Q: Which surface of the target does this antibody Fv cover? The target is a putative L-lactate dehydrogenase operon regulatory protein from Pseudomonadota.

Target: MRLADHVVEKLLALVQSRGLQAGQRLPAERQLAEELGVSRTSVREAIQKLASQGVLAARRGDGTYLQSTAPAEWLQDALAPLAA

Starting binder: VH: QVQLVESGGGSVQPGRSLRLSCEASGFTFSLEFMHWVRQPPGKGLEWVSSITSSGSLTAYADSVKGRFTISRDNARNSLYLQMNSLRLEDTAFYYCAKDVFLPGLDKDDIGYWGQGTLVTVSS VL: QSVLTQPPSASGTPGQRVTISCSGSSSNIGGLPAYWYQQLPGTAPKLLIYRNNRRPSGVPDRFSGSRSGTSASLAISGLRSEDEADYYCAALDDSEDVLVVFGTGTKVTVL

Folding the sequences together gives this model.
């Protein structure tokens, strides 16, 4: 189990704790890596995983954004495999 | 004010089971990763297990893998450790600890441990 | 399973500076931050230093931390009798699964 998977959970927690809505921007990868004390590679892997699931979208040269779907819906989708 | 209160310790014979509980307050439990750490009397700290905020990812020390199960109930702000097939070397104080290694991105509340609950395994 | 290596003991007289080393590997201290805990006799561990060199609120600035290569160091300046305790370093280890590793512990004695 990789460190990036733990970062995925922290990114989802950040969206929840800040009340981020679709279209809003996440902190930059460098800032996230600094705040978590992990490599930028681990943060990037986590963002790529969430982007492949349709939760985040990377805009080249502009940052990472929540997708236009409602946060409650994508959060449930991202956590769906968590049956006991 | 952050509080973590462990319970469920006691004396048991080898091969028996115990279930430890940790009740959390003073922070948003459902957003934090949690750990169990143990310390045999007079000895050093040994990490036992970790669980992510959703409970989706767990990790175990090799010495307990297959015997211990970490779980959480976010609705009750509770962390658990089910300890099966207990051995003499599992004798220790067991601490519940809030994660410090991947803290909440907007939070300053770090580094809290409970006071521990003693598990004694003896014949 | 990895462990962080610390000297078993260190000592000093009041007012002196004591340092404690913590030796790890590239999968923990070498690539991830170091943390330090103080454990006073009969009590639970308390976080002393996080992310190599930061202090939680309430920890005096005579405690300081650093990391270089695969080693971390805790320094206690102006040693006081109340600093007599066990000290543990800690870090994540990501060699395979993500694990937490603790140091072997250092007993600090104030002479």

A: Mainly the N-terminus, the first helix, and the end of a later helix with its adjoining loop. All structures and shifts in binding here are computed, not measured. Numbering is sequential along each chain; HC and LC mark the binder's heavy and light chains, and unmarked residues are the target's.

Q: The first mutant has L to Q at HC position 31 and D to N at HC position 106. The leucine rests against A13, Q16 and S17; the aspartate pairs with R18. Does it attach better?

A: No, it is predicted to attach far less well. No reliable pose emerges, and neither change can be singled out.

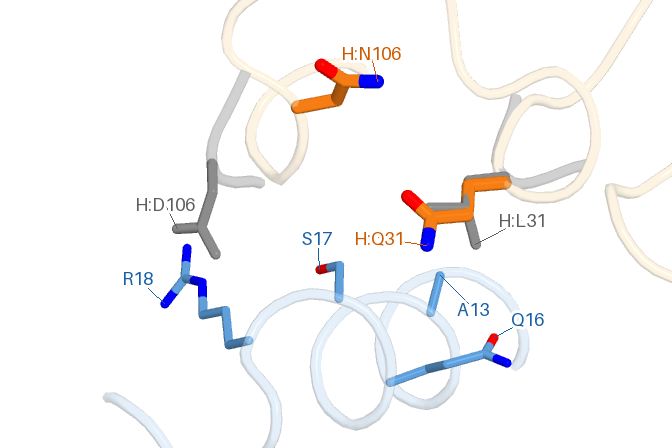
HC L31 to Q and HC D106 to N, with old side chains gray, new ones orange, and target A13, Q16, S17 and R18 blue. Dashes in these pictures mark polar contacts in a single prediction; only those that persist from model to model count as bonds in the text.

Q: HC F33 lies against H6, E9 and K10, and LC R54 pairs with E34. Does F to V at HC position 33, with R to K at LC position 54, cost any binding?

A: Yes, predicted binding drops. The pose is uncertain, so lost aromatic packing is only one possible cause.

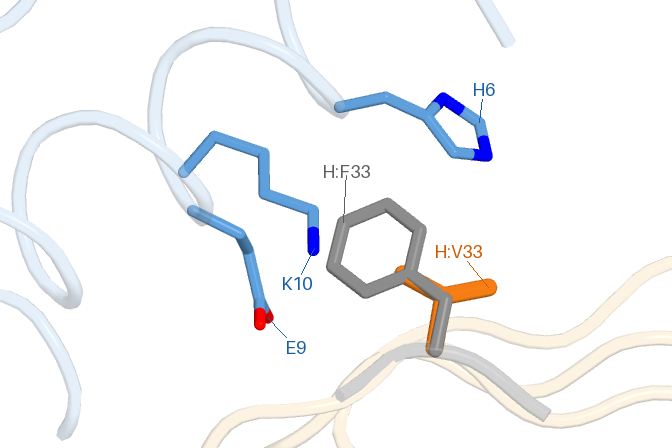
HC F33 to V, overlaid on the earlier pose, with H6, E9 and K10.

Q: HC L57 contacts M1 and D5. True or false: L to G at position 57 favors binding.

A: True, as modelled, and this becomes the running best. Glycine only grazes M1 and E9, but HC T52 and LC D97 now pack against M1, and LC E96 gains a backbone hydrogen bond to R2. Removing bulk may let the target's N-terminus settle in.

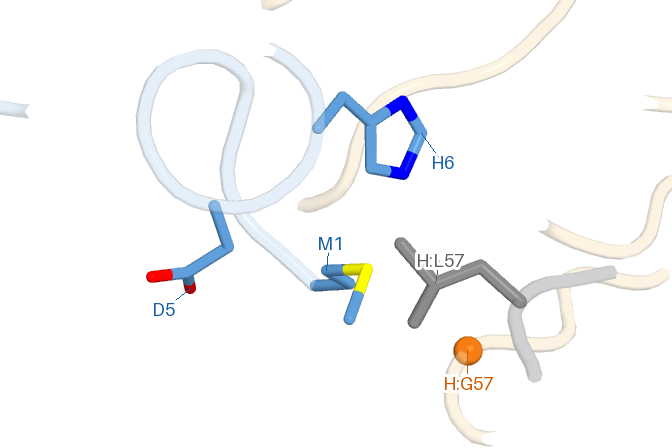
HC L57 to G, with M1, D5 and H6.

Q: HC S54 hydrogen-bonds to E9; LC V98 bonds to M1's backbone and nestles against R2, L3 and H6. Do S to T at HC position 54 and V to A at LC position 98 make a better binder?

A: No, a far poorer one is predicted. Without a dependable pose, either change could be responsible.

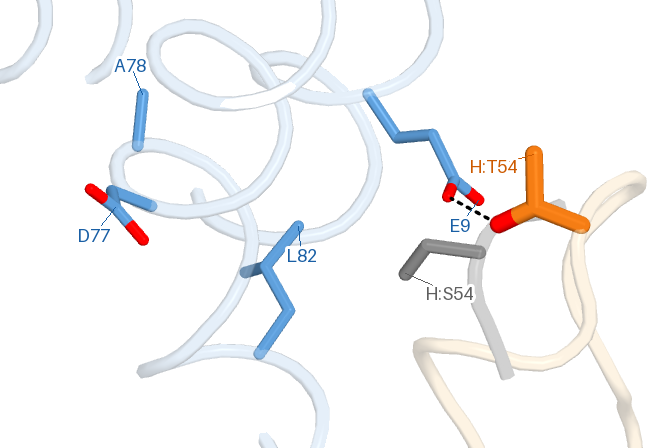
HC S54 to T, with E9, D77, A78 and L82.

Q: HC G55 has no stable target contact. After G to Y at position 55, does the binder attach better?

A: Yes, it is expected to, and the change is kept. Tyrosine makes no lasting contact either. HC T52 shifts from M1 to H6 and HC S56 loses its bond to E9, which hardly explains the gain.

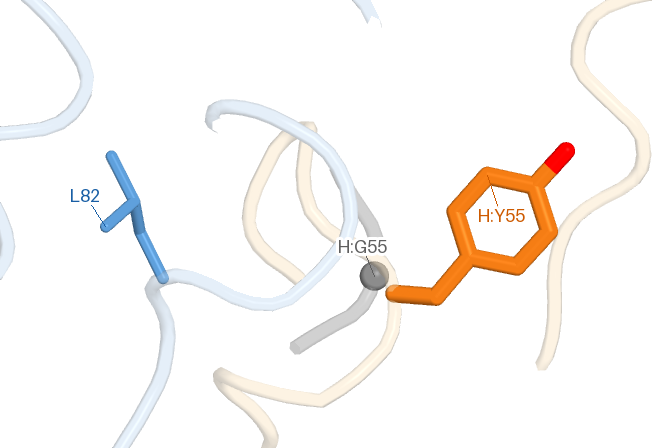
HC G55 to Y, with L82.

Q: HC S56 now just brushes A83. Does S to I at position 56 cost anything?

A: No, computed binding holds, though serine stays. Isoleucine reaches M1, L79, L82 and A83, so extra hydrophobic contact need not pay.

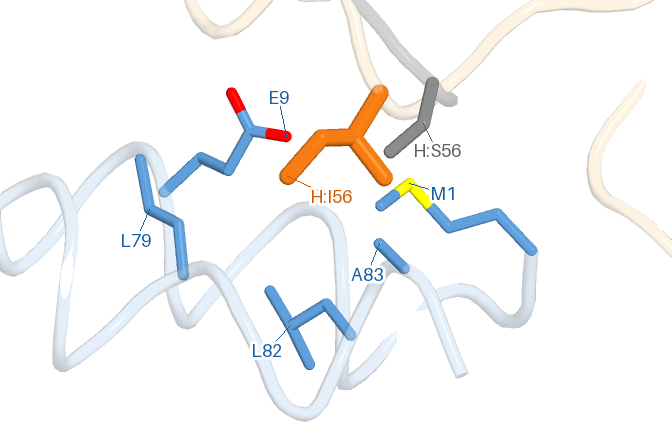
HC S56 to I, with M1, L79, L82 and A83.

Q: HC G57 grazes M1. True or false: G to Q at position 57 favors binding.

A: False; it is predicted to disfavor binding. Glutamine presses against M1, while HC S54 loses a hydrogen bond to E9. Glycine beats both leucine and glutamine, suggesting a need for space or flexibility.

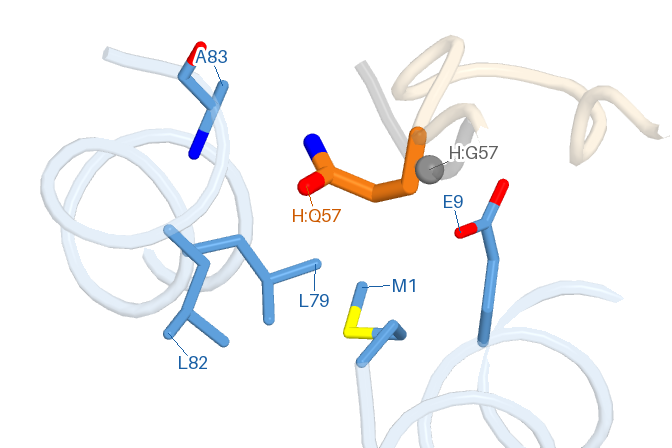
HC G57 to Q, with M1 and E9, the old binder overlaid on the new pose.

Q: LC P33 sits against G37. Does P to Q at position 33 beat the running best?

A: No, they are modelled as on par, so proline remains. Glutamine keeps that contact, and LC D94 gains packing against L3 without evident benefit.

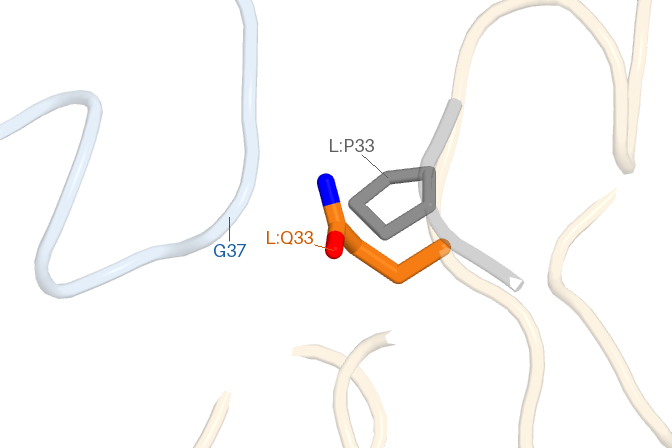
LC P33 to Q, with G37.

Q: HC L102 contacts L3, H6 and K10, its backbone bonding to K10; LC V98 holds M1, R2, L3 and H6. Does attachment improve with L to F at HC position 102 and V to E at LC position 98?

A: No, predicted attachment is far weaker, with no trustworthy pose. Added bulk or charge around L3 and H6 might be the cause.

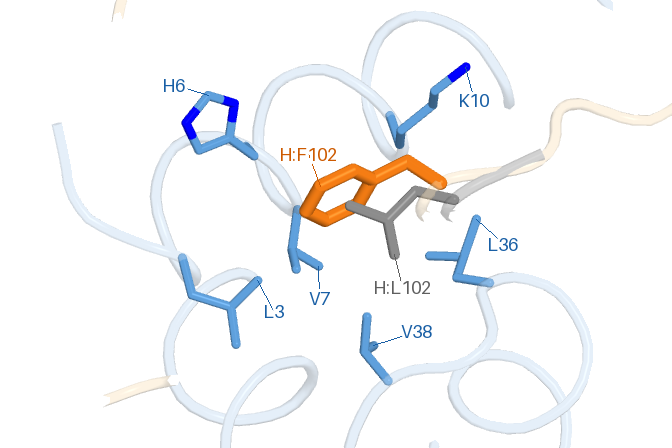
HC L102 to F, with L3, H6, K10 and L36.

Q: HC P103 lightly touches K10 and L36, and LC D94 skims R2 and L3. Do P to D at HC position 103 and D to W at LC position 94 cost binding?

A: Yes, the computed loss is large. The new aspartate grazes K10 and the tryptophan meets L3, contacts that leave the loss unexplained.

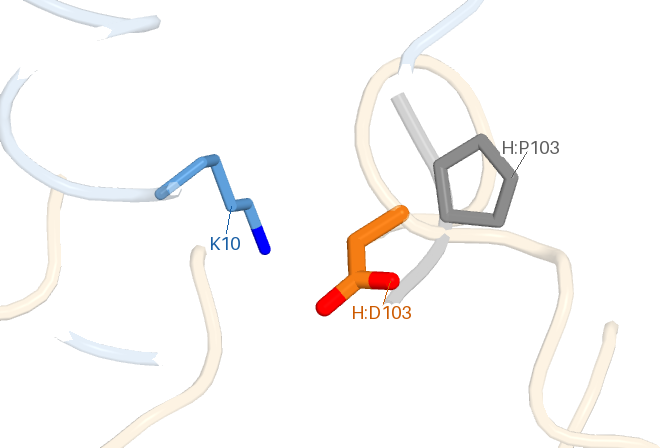
HC P103 to D, with K10.

Q: HC V100 lacks a steady contact, while HC P103 still brushes K10 and L36. True or false: V to I at position 100 with P to G at position 103 favors binding.

A: True, by prediction, and both enter the running best. Isoleucine makes no steady contact, but glycine forms a backbone-to-backbone hydrogen bond with L36. LC D94 gains packing against L3, while LC D97 loses it against M1. Glycine's flexibility may permit the new bond, though neither change is tested alone.

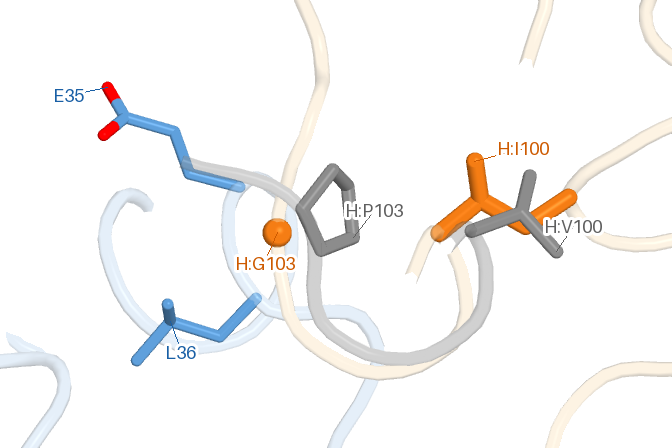
HC P103 to G and HC V100 to I, with E35 and L36.

Q: HC L31 now rests on A13 and S17. Does L to Q at position 31 alone make a better binder?

A: No, a poorer one is expected. Glutamine hydrogen-bonds to Q16 and LC D97 regains its packing against M1, but these apparently cannot replace leucine's nonpolar fit against the helix.

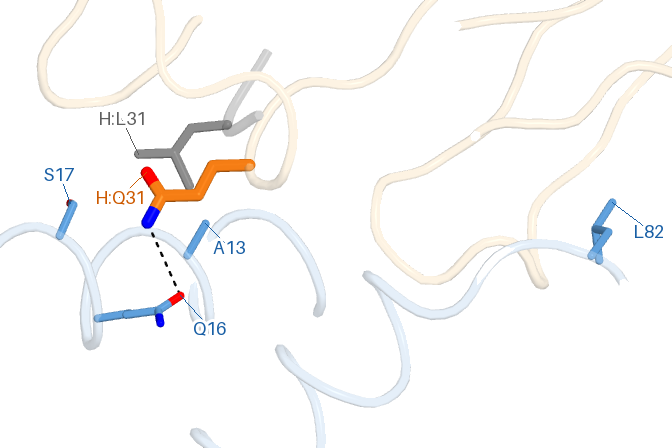
HC L31 to Q, with A13, Q16 and S17.

Q: HC L105 only skims E35 and L36. Is there a cost to L to P at position 105?

A: No, predicted binding holds, and leucine is retained. Proline has no stable contact, suggesting those light touches matter little.

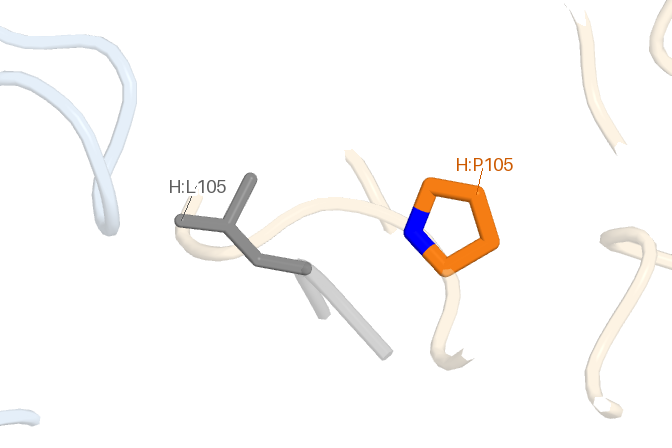
HC L105 to P, the old binder overlaid on the new pose.

Q: LC V98 still engages M1, R2, L3 and H6. True or false: V to S at position 98 favors binding.

A: False; modelled binding falls sharply. Serine holds none of those contacts, LC D97 loses its bond to M1, and HC L31 leaves A13. New LC contacts with R2 and L3 do not compensate. Valine probably anchors this patch, consistent with the paired mutants carrying alanine or glutamate here.

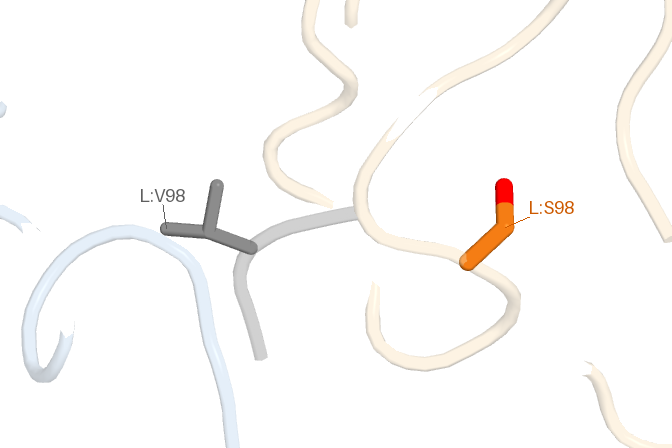
LC V98 to S, the old binder overlaid on the new pose.

Q: HC S30 makes no lasting contact. Does S to K at position 30 give a better binder?

A: No, the predictions are on par, so serine stays. Lysine merely brushes Q16 and L82, presumably too lightly to matter.

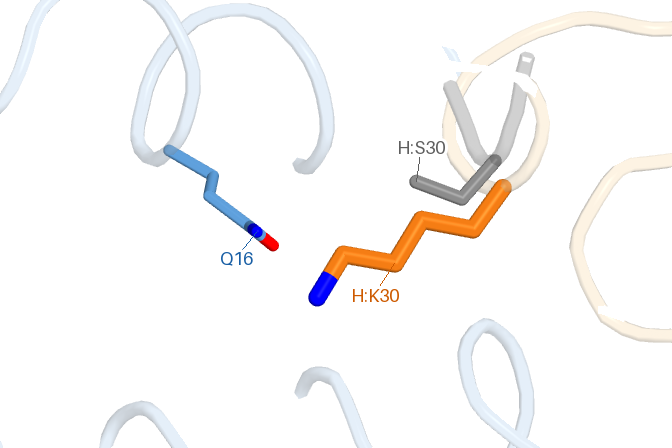
HC S30 to K, with Q16.

Q: HC E32 forms a salt bridge with K10. Does the binder attach better after E to L at position 32?

A: No, it is predicted to attach far less well. Leucine finds no steady partner, and HC T52 moves from H6 to M1. HC D99 pairs with K10 instead, so the placement of the negative charge seems important.

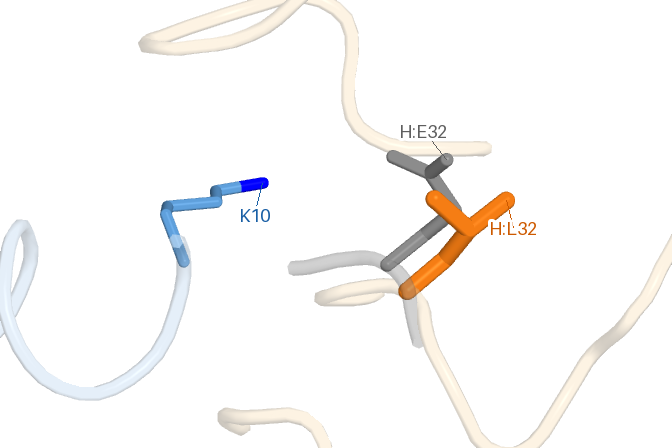
HC E32 to L, with K10.

Q: HC S53 hydrogen-bonds to E9 through backbone and side chain; HC F101 grazes L36 and G37. Do S to R at position 53 and F to M at position 101 cost anything?

A: Yes, a great deal of predicted binding. Arginine pairs with E9 and contacts L12 and A13, while methionine has no stable contact. Among other shifts, HC T52 loses its bond to E9, and HC D99 replaces HC E32 at K10. Arginine may crowd this network, but its effect is not isolated.

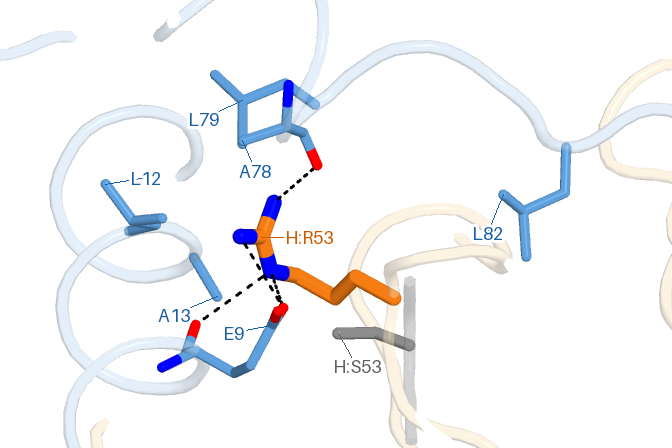
HC S53 to R, with E9, L12 and A13.

Q: Which design is best overall?

A: The one carrying HC Y55, HC G57, HC I100 and HC G103, predicted to bind far better than the start: VH: QVQLVESGGGSVQPGRSLRLSCEASGFTFSLEFMHWVRQPPGKGLEWVSSITSSYSGTAYADSVKGRFTISRDNARNSLYLQMNSLRLEDTAFYYCAKDIFLGGLDKDDIGYWGQGTLVTVSS VL: QSVLTQPPSASGTPGQRVTISCSGSSSNIGGLPAYWYQQLPGTAPKLLIYRNNRRPSGVPDRFSGSRSGTSASLAISGLRSEDEADYYCAALDDSEDVLVVFGTGTKVTVL

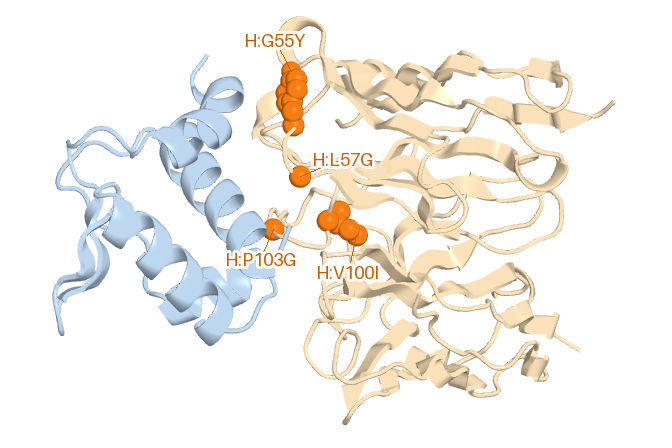
The final complex, with the target pale blue, the binder pale orange, and side chains that differ from the start as orange spheres.

Q: What does this target want from a binder?

A: The predictions favor small hydroxyl side chains at HC positions 52 to 54 around E9, and an acid at HC position 32 facing K10. They favor nonpolar packing by LC V98 and HC L102 around L3 and H6, and by HC L31 at A13. The best model also keeps aromatic HC F33 on the first helix, and LC R51 and LC R54 at the acidic E34 and E35 patch.

Glycine is preferred at HC position 57 and, alongside HC I100, at HC position 103; HC Y55 helps for unclear reasons. The predictions argue against polar replacements at HC position 31 or LC position 98, removing the charge at HC position 32, and adding bulk at HC position 57. Extra contacts at the rim bring no computed gain by themselves.